# Changing a nanobody against N-acetylglutamate synthase

The target is N-acetylglutamate synthase: MLQYDGKTFIPQSNSSNGEVSEGTIFQYRQDGNILTGTYQGGSIVSGVLVGTVKEDGTLHFRYHHVGKDGSMRSGSCHSTPKQLDNGKIQLLERWKWMDGDQSEGESVIVEQ

The starting binder is a nanobody, numbered sequentially along its chain: EVQLQESGGGLVQAGGSLRLSCAASGRTISNYDAGWFRQAPGKEREFVAEIKGSDGSTYYADSVKGRFTISRDNAKNTVYLQMNSLKPEDTAVYYCAAGHNVRGIYDYWGQGTQVTVSS

In silico complex, binder last:
């Protein structure tokens, strides 16, 4: 079964092509079905998330962060896992802002 | 390091068109997500459009759907925003952004170009 506790994730496009510390780094913790995490790096000063891990490994969480420009952002995210050939986890994220213009989109992060 | 420079802004009458360009230097951005944001005086910066580096999929704010088109020319390392049927409400400083967009977060930003739409 997929476990997220203690895992670090980075943007997929950063995993093979960019400098390691160029973008946002996500640090996940898990206690039972409860997911928590922090993230920082790139334009993010400090970010946190909390949510749940579903039985199939799908993640449902809310996040909040402060950017370098002092702005704040809150959002929700649903992540679908894929276990890669090397045993690392890839997460397809469907996110939506809960403030501002309420933008939504997709992103991919991969276990470091 | 990536540097982004916007161009193509200016004054245009309502109903008119403008094409904004965002030239990248320092590194090829063909694999990066790229987007346009805008900020009117006294308001928060808002999302306008995005093109994904992975598959070229595009996304638009509801307020610009059907009027604006984002595109990219990887040979020129440049991202474009075609703005048609402009309205006074589109008046703002437009910013280009690029990077590994995760949850709406971009790593590189341009300085902005002013677009003013007169009635």
């Amino acid at each position: 079964m997929l476990q997220y506790d203690g895992k670090t994730f980075i943007p997929q496009s950063n995993s093979s092509n960019g400098e390691v510390s160029e973008g946002t780094i996500f640090q996940y913790r898990q206690d039972g079905n409860i997911l928590t995490g922090t993230y920082q790096g790139g334009s993010i000063v400090s970010g946190v998330l909390v949510g749940t891990v579903k039985e199939d490994g799908t993640l449902h969480f809310r996040y909040h962060h402060v950017g370098k420009d002092g702005s704040m952002r809150s959002g929700s995210c649903h992540s679908t896992p894929k276990q890669l050939d090397n045993g690392k986890i890839q997460l397809l994220e469907r996110w939506k802002w809960m403030d501002g213009d309420q933008s939504e989109g997709e992103s991919v992060i991969v276990e470091q | 390091e990536v540097q982004l420079q916007e161009s193509g802004g200016g004054l245009v009458q309502a109903g008119g068109s403008l094409r904004l360009s965002c030239a990248a230097s320092g590194r090829t951005i063909s694999n990066y997500d790229a987007g346009w944001f805008r900020q009117a005086p006294g308001k928060e910066r808002e999302f306008v459009a995005e093109i994904k580096g992975s598959d070229g999929s595009t996304y638009y704010a509801d307020s610009v759907k059907g009027r604006f088109t984002i595109s990219r020319d990887n040979a020129k390392n440049t991202v474009y925003l075609q703005m048609n049927s402009l309205k006074p409400e589109d008046t703002a400083v437009y910013y280009c952004a690029a990077g590994h967009n995760v949850r709406g977060i971009y790593d590189y930003w341009g300085q902005g170009t002013q677009v003013t739409v007169s009635s």

All structures and outcomes here are computed predictions, untested by experiment.

## The CDR3 loop

I only have budget for variants predicted to improve binding. Does H100Y qualify?

Result: It doesn't; predicted binding is about flat. The binder's His100 lies against target Pro11, Ser13 and Asn14 and hydrogen-bonds to Ser13. Tyrosine stays against Pro11 and Ser13 but gives up the hydrogen bond and the Asn14 contact, which suggests that neither is essential. The starting design remains the running best.

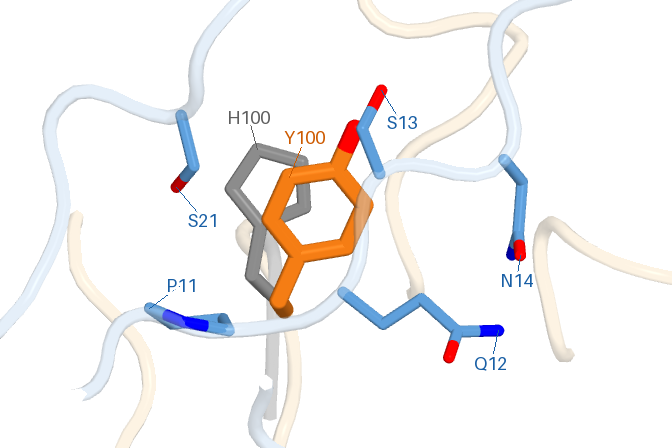
H100Y near target Pro11, Ser13 and Asn14, with the old side chain in gray, the new one in orange and the target's residues in blue. Only one of the repeated predictions is pictured each time, with dashes for its possible hydrogen bonds; the text follows the consensus of the predictions, so the two can differ.

Give a verdict on R103P: tighter, looser, or the same binding?

Result: Looser, by prediction. The binder's Arg103 sits among target Phe26, Phe61, Tyr63 and Trp95, hydrogen-bonds to Tyr28, forms a salt bridge with Glu93 and bonds through its backbone to Trp97. With proline, no reliable binding arrangement emerges, plausibly because it lacks arginine's reach, charge and backbone NH.

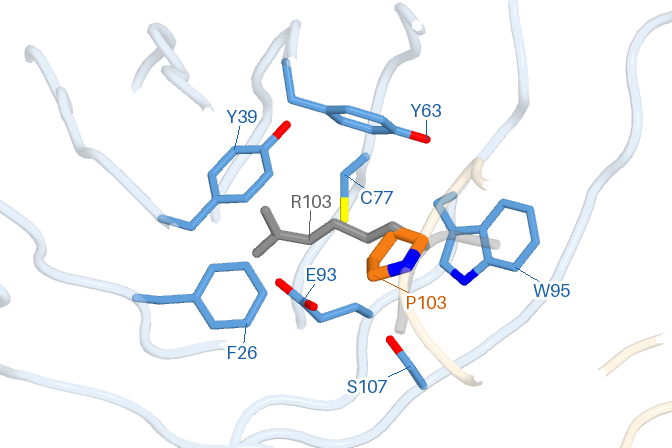
R103P with target Phe26, Tyr63, Glu93 and Trp95.

Is I105V likely to harm binding?

Result: No, it is predicted to be about neutral. The binder's Ile105 rests against target Ile44 and His65, whereas valine, one carbon smaller, only grazes those residues and Ser43. Close packing here seems to contribute little. The running best keeps isoleucine.

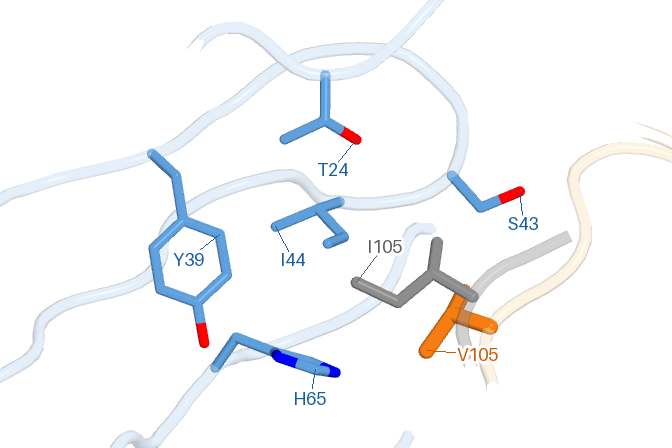
I105V beside target Ser43, Ile44 and His65.

On a budget reserved for better binding, does Y106N qualify?

Result: It doesn't; predicted binding goes down. The binder's Tyr106 hydrogen-bonds to target Ser43 through its backbone, and the asparagine variant cannot be placed confidently. Asparagine could offer the same backbone bond, so that contact alone does not explain the loss.

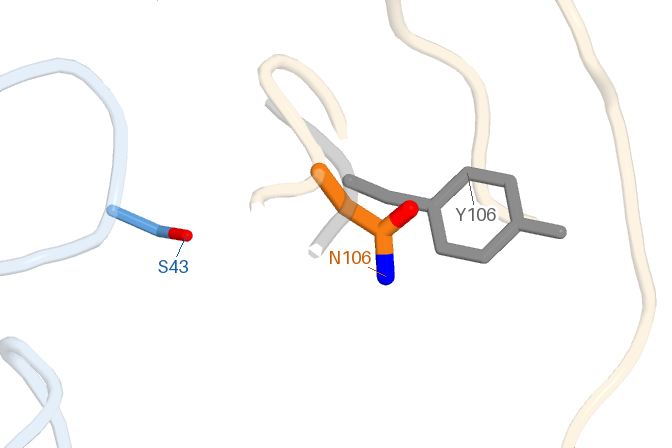
Y106N near target Ser43, with the variant laid onto the earlier design's pose.

Is binding with G104I tighter, looser, or the same?

Result: Looser, as modelled. The binder's Gly104 brushes target Trp95 and Trp97, and with isoleucine the binder's position becomes uncertain. A branched side chain may crowd these rings or prevent a backbone turn that glycine allows.

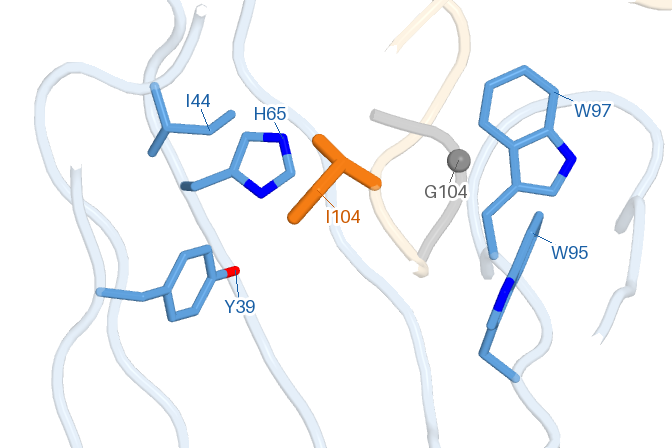
G104I among target Tyr39, His65, Trp95 and Trp97.

Is N101G likely to be harmful to binding?

Result: No, it is predicted to be beneficial. The binder's Asn101 makes only glancing contact with target Trp95 and Ser107, and so does glycine, so the contacts do not explain the gain. Glycine may let the loop settle with less strain. N101G is carried into the running best.

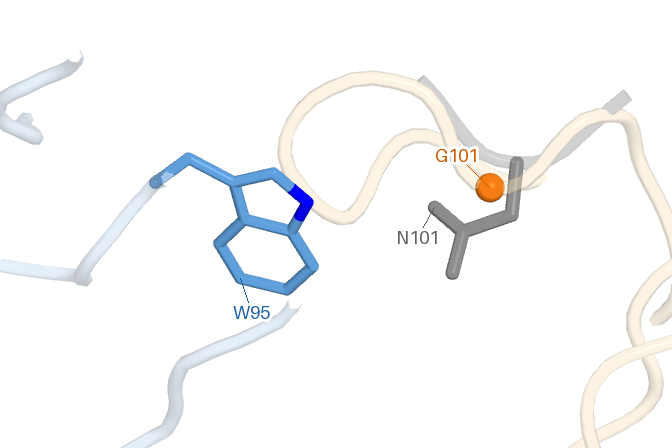
N101G next to target Trp95.

Only variants expected to bind better fit my budget. Does G104F qualify?

Result: It doesn't; predicted binding falls sharply. The light contact of the binder's Gly104 with target Trp95 and Trp97 gives way to a complex with no dependable arrangement. Both isoleucine and phenylalanine fare poorly here, consistent with a need for glycine's small size or flexibility.

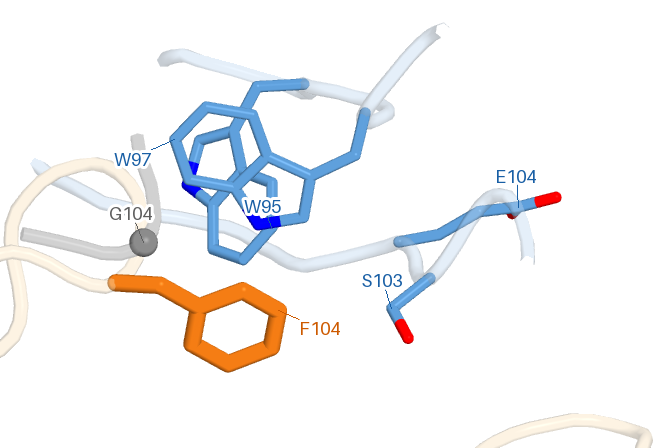
G104F beside target Trp95 and Trp97.

What is the verdict on R103L: tighter, looser, or the same?

Result: Looser, in the prediction. Leucine retains arginine's contacts with target Phe26, Phe61, Tyr63 and Trp95, and the running best's backbone bonds to target Tyr63 and Trp97. It also reaches target Cys77, while the binder's Ile105 picks up target Thr24. However, the salt bridge to target Glu93 and the hydrogen bond to Tyr28 disappear. Hydrophobic packing apparently cannot make up for these polar interactions.

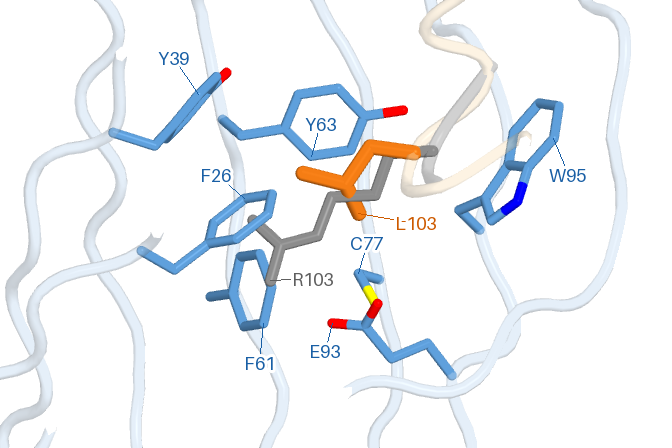
R103L among target Phe26, Phe61, Tyr63, Cys77, Glu93 and Trp95.

Is V102L likely to hurt binding?

Result: Yes, it is predicted to be harmful. The binder's Val102 fits against target Pro11, Phe26, Ser107 and Ile109. Leucine keeps only Pro11 and Phe26, and the binder shifts, with its His100 losing hold of target Pro11 and Ser13. New contacts form from binder Tyr32, Glu50 and Lys52 to target Glu19, Ser103 and the Glu104 backbone, respectively. The larger side chain probably pushes the loop out of its seat, at a cost the new contacts do not repay.

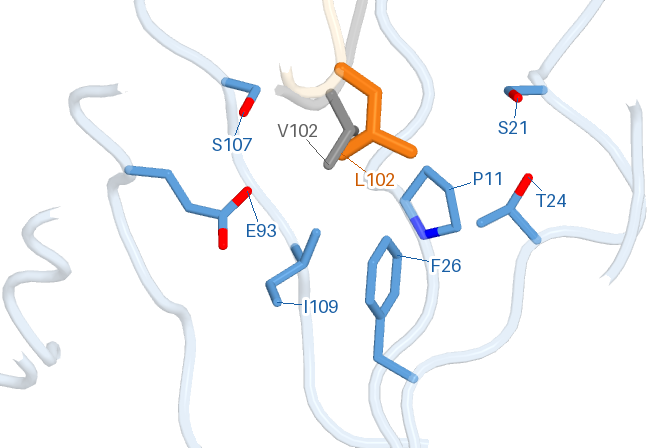
V102L with target Pro11, Phe26, Ser107 and Ile109.

If I can pay only for improved binding, does D107N qualify?

Result: It doesn't; computed binding goes down. The binder's Asp107 lies against target Gly42 and hydrogen-bonds to both the backbone and side chain of Ser43. Asparagine instead bonds to the backbone of target Glu22. The two side chains are similar in size, so the Ser43 site seems to prefer a charged carboxylate with two accepting oxygens.

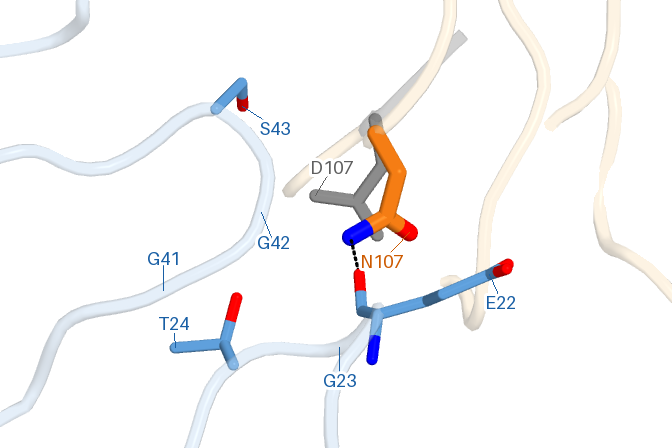
D107N near target Glu22, Gly42 and Ser43.

Give a verdict on R103D: tighter, looser, or the same binding?

Result: Much looser, by prediction. Where arginine spans the target's aromatic pocket and pairs with its Glu93, aspartate yields no trustworthy placement. A short, negative side chain would likely leave the pocket unfilled and be repelled by that glutamate.

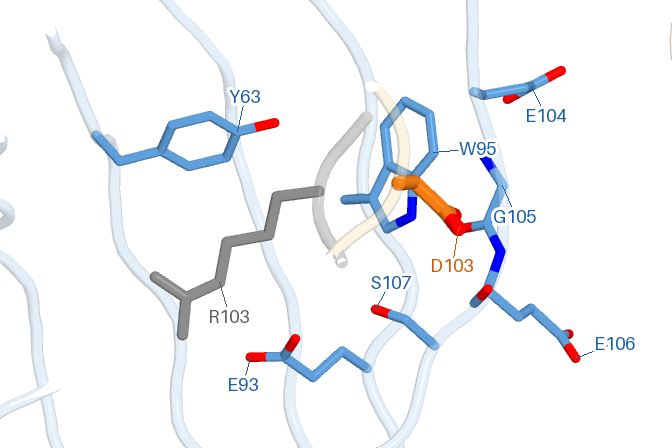
R103D laid onto the earlier design's pose, with target Tyr63, Glu93 and Trp95.

Is V102A likely to be harmful to binding?

Result: No, a benefit is predicted. Alanine keeps valine's contacts with target Pro11 and Phe26 and drops those with Ser107 and Ile109. The binder's His100 loses its packing and hydrogen bond with target Ser13 but gains contact with Glu22 and Gly23. Taken with V102L, this suggests a cramped spot where less bulk helps the loop seat itself. V102A joins N101G in the running best.

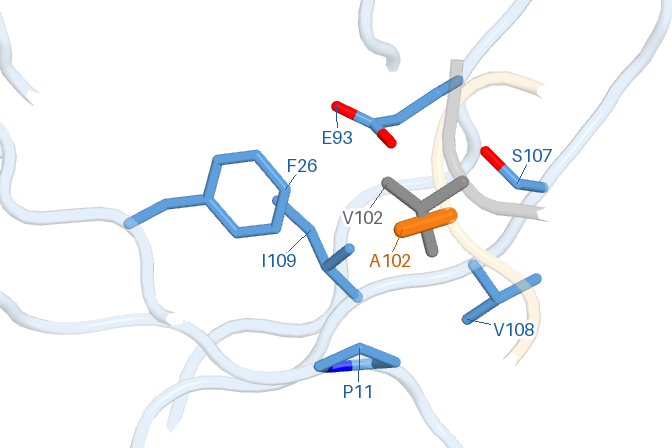
V102A with target Pro11, Phe26, Ser107 and Ile109.

## The target's Ser43 loop and aromatic pocket

My budget covers only predicted gains in binding. Does D107S qualify?

Result: It doesn't; predicted binding drops steeply. In the running best, the binder's Asp107 nestles against target Gly42 and Ser43 and bonds to the latter's backbone and side chain. The serine variant has no well-defined position on the target. Like asparagine, serine is uncharged, and it may also be too short to keep those bonds.

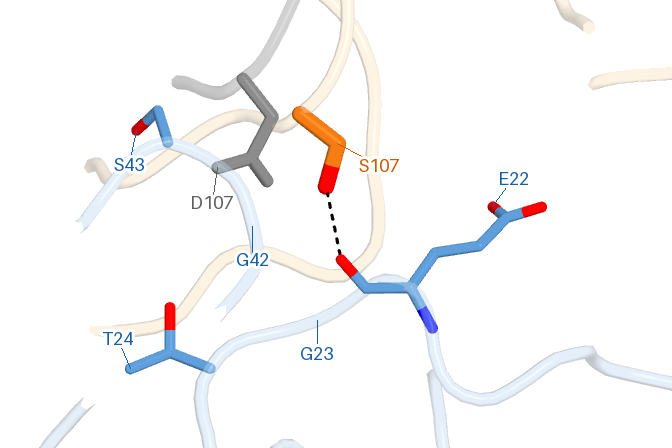
D107S near target Glu22, Gly42 and Ser43.

Does R103S make binding tighter or looser, or leave it the same?

Result: Far looser, as modelled. The binder's Arg103 holds its aromatic contacts and its links to target Tyr28 and Glu93 in the running best, with its backbone now bonded to target Ser107. Serine leaves the complex uncertain. A small hydroxyl group seemingly replaces neither the long chain nor the positive charge.

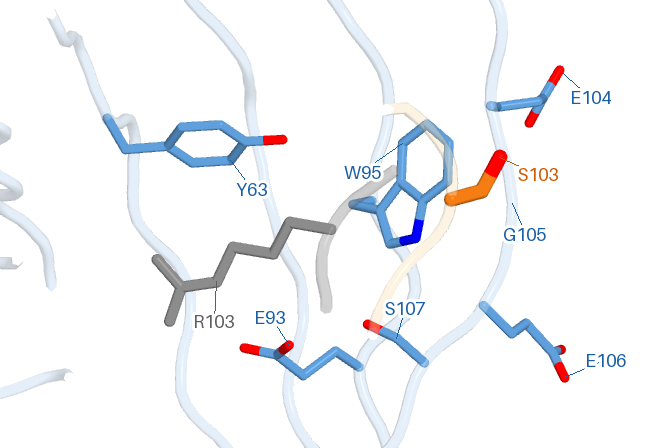
R103S laid onto the earlier design's pose, with target Tyr63, Glu93, Trp95 and Ser107.

Is R103G likely to harm binding?

Result: Yes, it is predicted to be very harmful. Glycine removes the whole side chain that meets the target's aromatic rings, Tyr28 and Glu93, and no convincing complex is found. Any flexibility it adds appears to be a poor trade for filling the pocket.

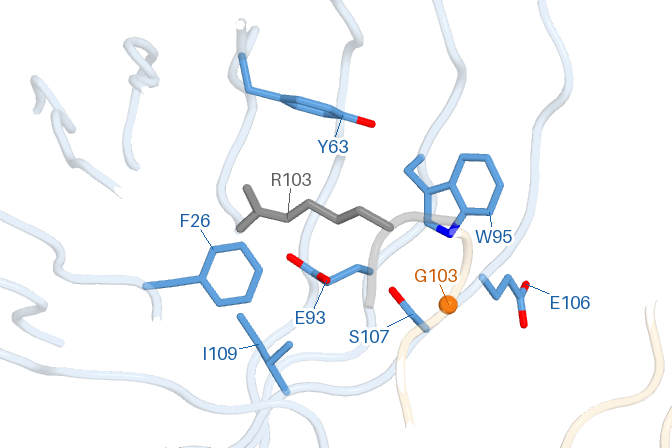
R103G laid onto the earlier design's pose, with target Phe26, Tyr63, Glu93 and Trp95.

With funds only for stronger binding, does Y106L qualify?

Result: It doesn't; predicted binding goes down a long way. Leucine preserves tyrosine's backbone bond to target Ser43, but the binder's neighbouring Asp107 loses its bond to that serine's side chain. The binder's His100 also leaves target Gly23 and regains a hydrogen bond to Ser13. Since asparagine also fares poorly at this position, the tyrosine ring may support the shape of the loop and so position other residues.

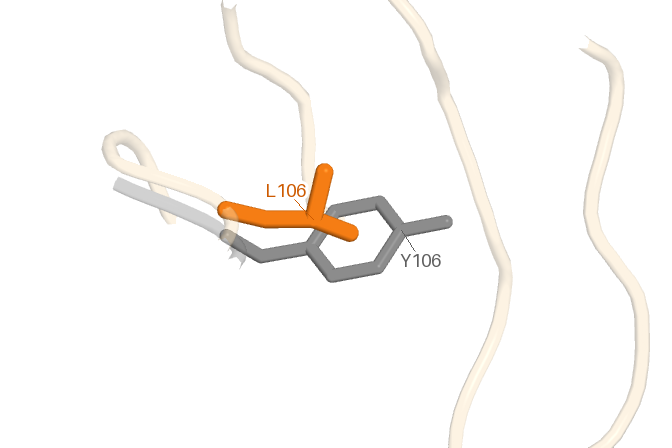
Y106L, with no target residue close enough to be drawn.

## CDR2 and the target strand around Gly105

What is the verdict on Y59R: tighter, looser, or the same?

Result: Tighter, by prediction. The binder's Tyr59, in CDR2, only skims target Glu106. Arginine lies against target Trp95 and Gly105 and hydrogen-bonds to the backbone of Glu104. Its long, flexible chain ends in a positive group suited to both aromatic rings and backbone carbonyls, which probably accounts for the gain. Y59R is added to the running best.

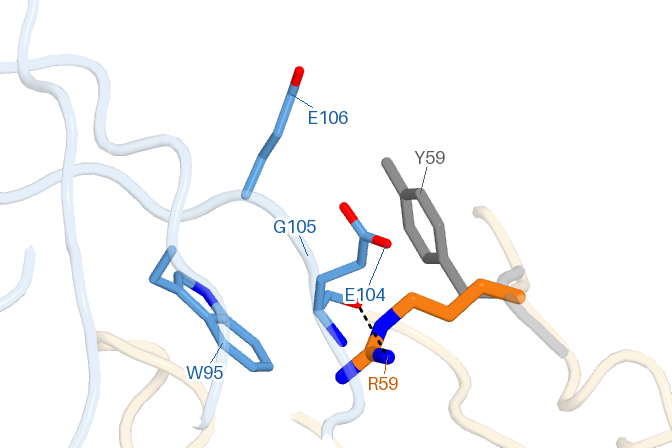
Y59R beside target Trp95, Glu104, Gly105 and Glu106.

## The whole interface

The overall best design is Y59R+N101G+V102A. It is predicted to bind far better than the starting design, and its interface is modelled with confidence.

Its sequence is: EVQLQESGGGLVQAGGSLRLSCAASGRTISNYDAGWFRQAPGKEREFVAEIKGSDGSTRYADSVKGRFTISRDNAKNTVYLQMNSLKPEDTAVYYCAAGHGARGIYDYWGQGTQVTVSS

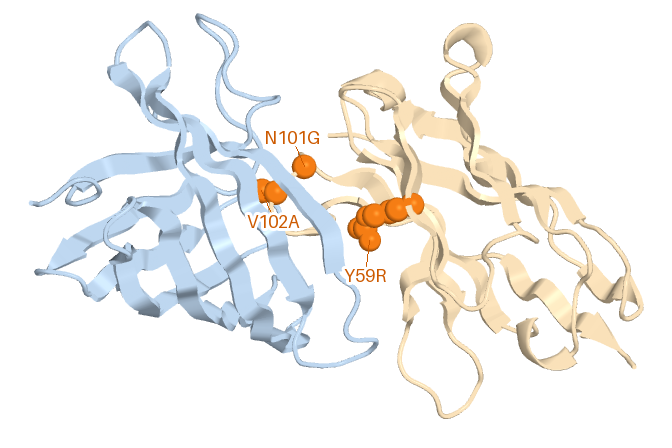
The final complex, with the target in pale blue, the binder in pale orange and the side chains that differ from the start as orange spheres.

The predictions favor a binder anchored by CDR3. Its Arg103 combines a long chain for the target's aromatic pocket with a charged, hydrogen-bonding tip for target Glu93 and Tyr28. Its Asp107 offers a carboxylate to target Ser43, and its Tyr106 is preferred to both replacements tried, despite bonding to the target only through its backbone.

Around binder Arg103, the predictions favor small residues: glycine at 101 and 104, and alanine at 102. Binder positions 100 and 105 look more forgiving, accepting tyrosine and valine respectively in the starting design. Beyond CDR3, arginine at binder position 59 extends the interface onto target Trp95 and the Glu104 backbone. The final model also links binder Arg27 to target Glu22, binder Glu46 and Phe47 to target Asp101, and binder Lys52 to the backbone of target Glu106, though no variant tests their importance.

The changes to avoid, on these predictions, are replacing the binder's Arg103, neutralizing its Asp107, removing the ring of its Tyr106, and adding bulk at its positions 102 or 104.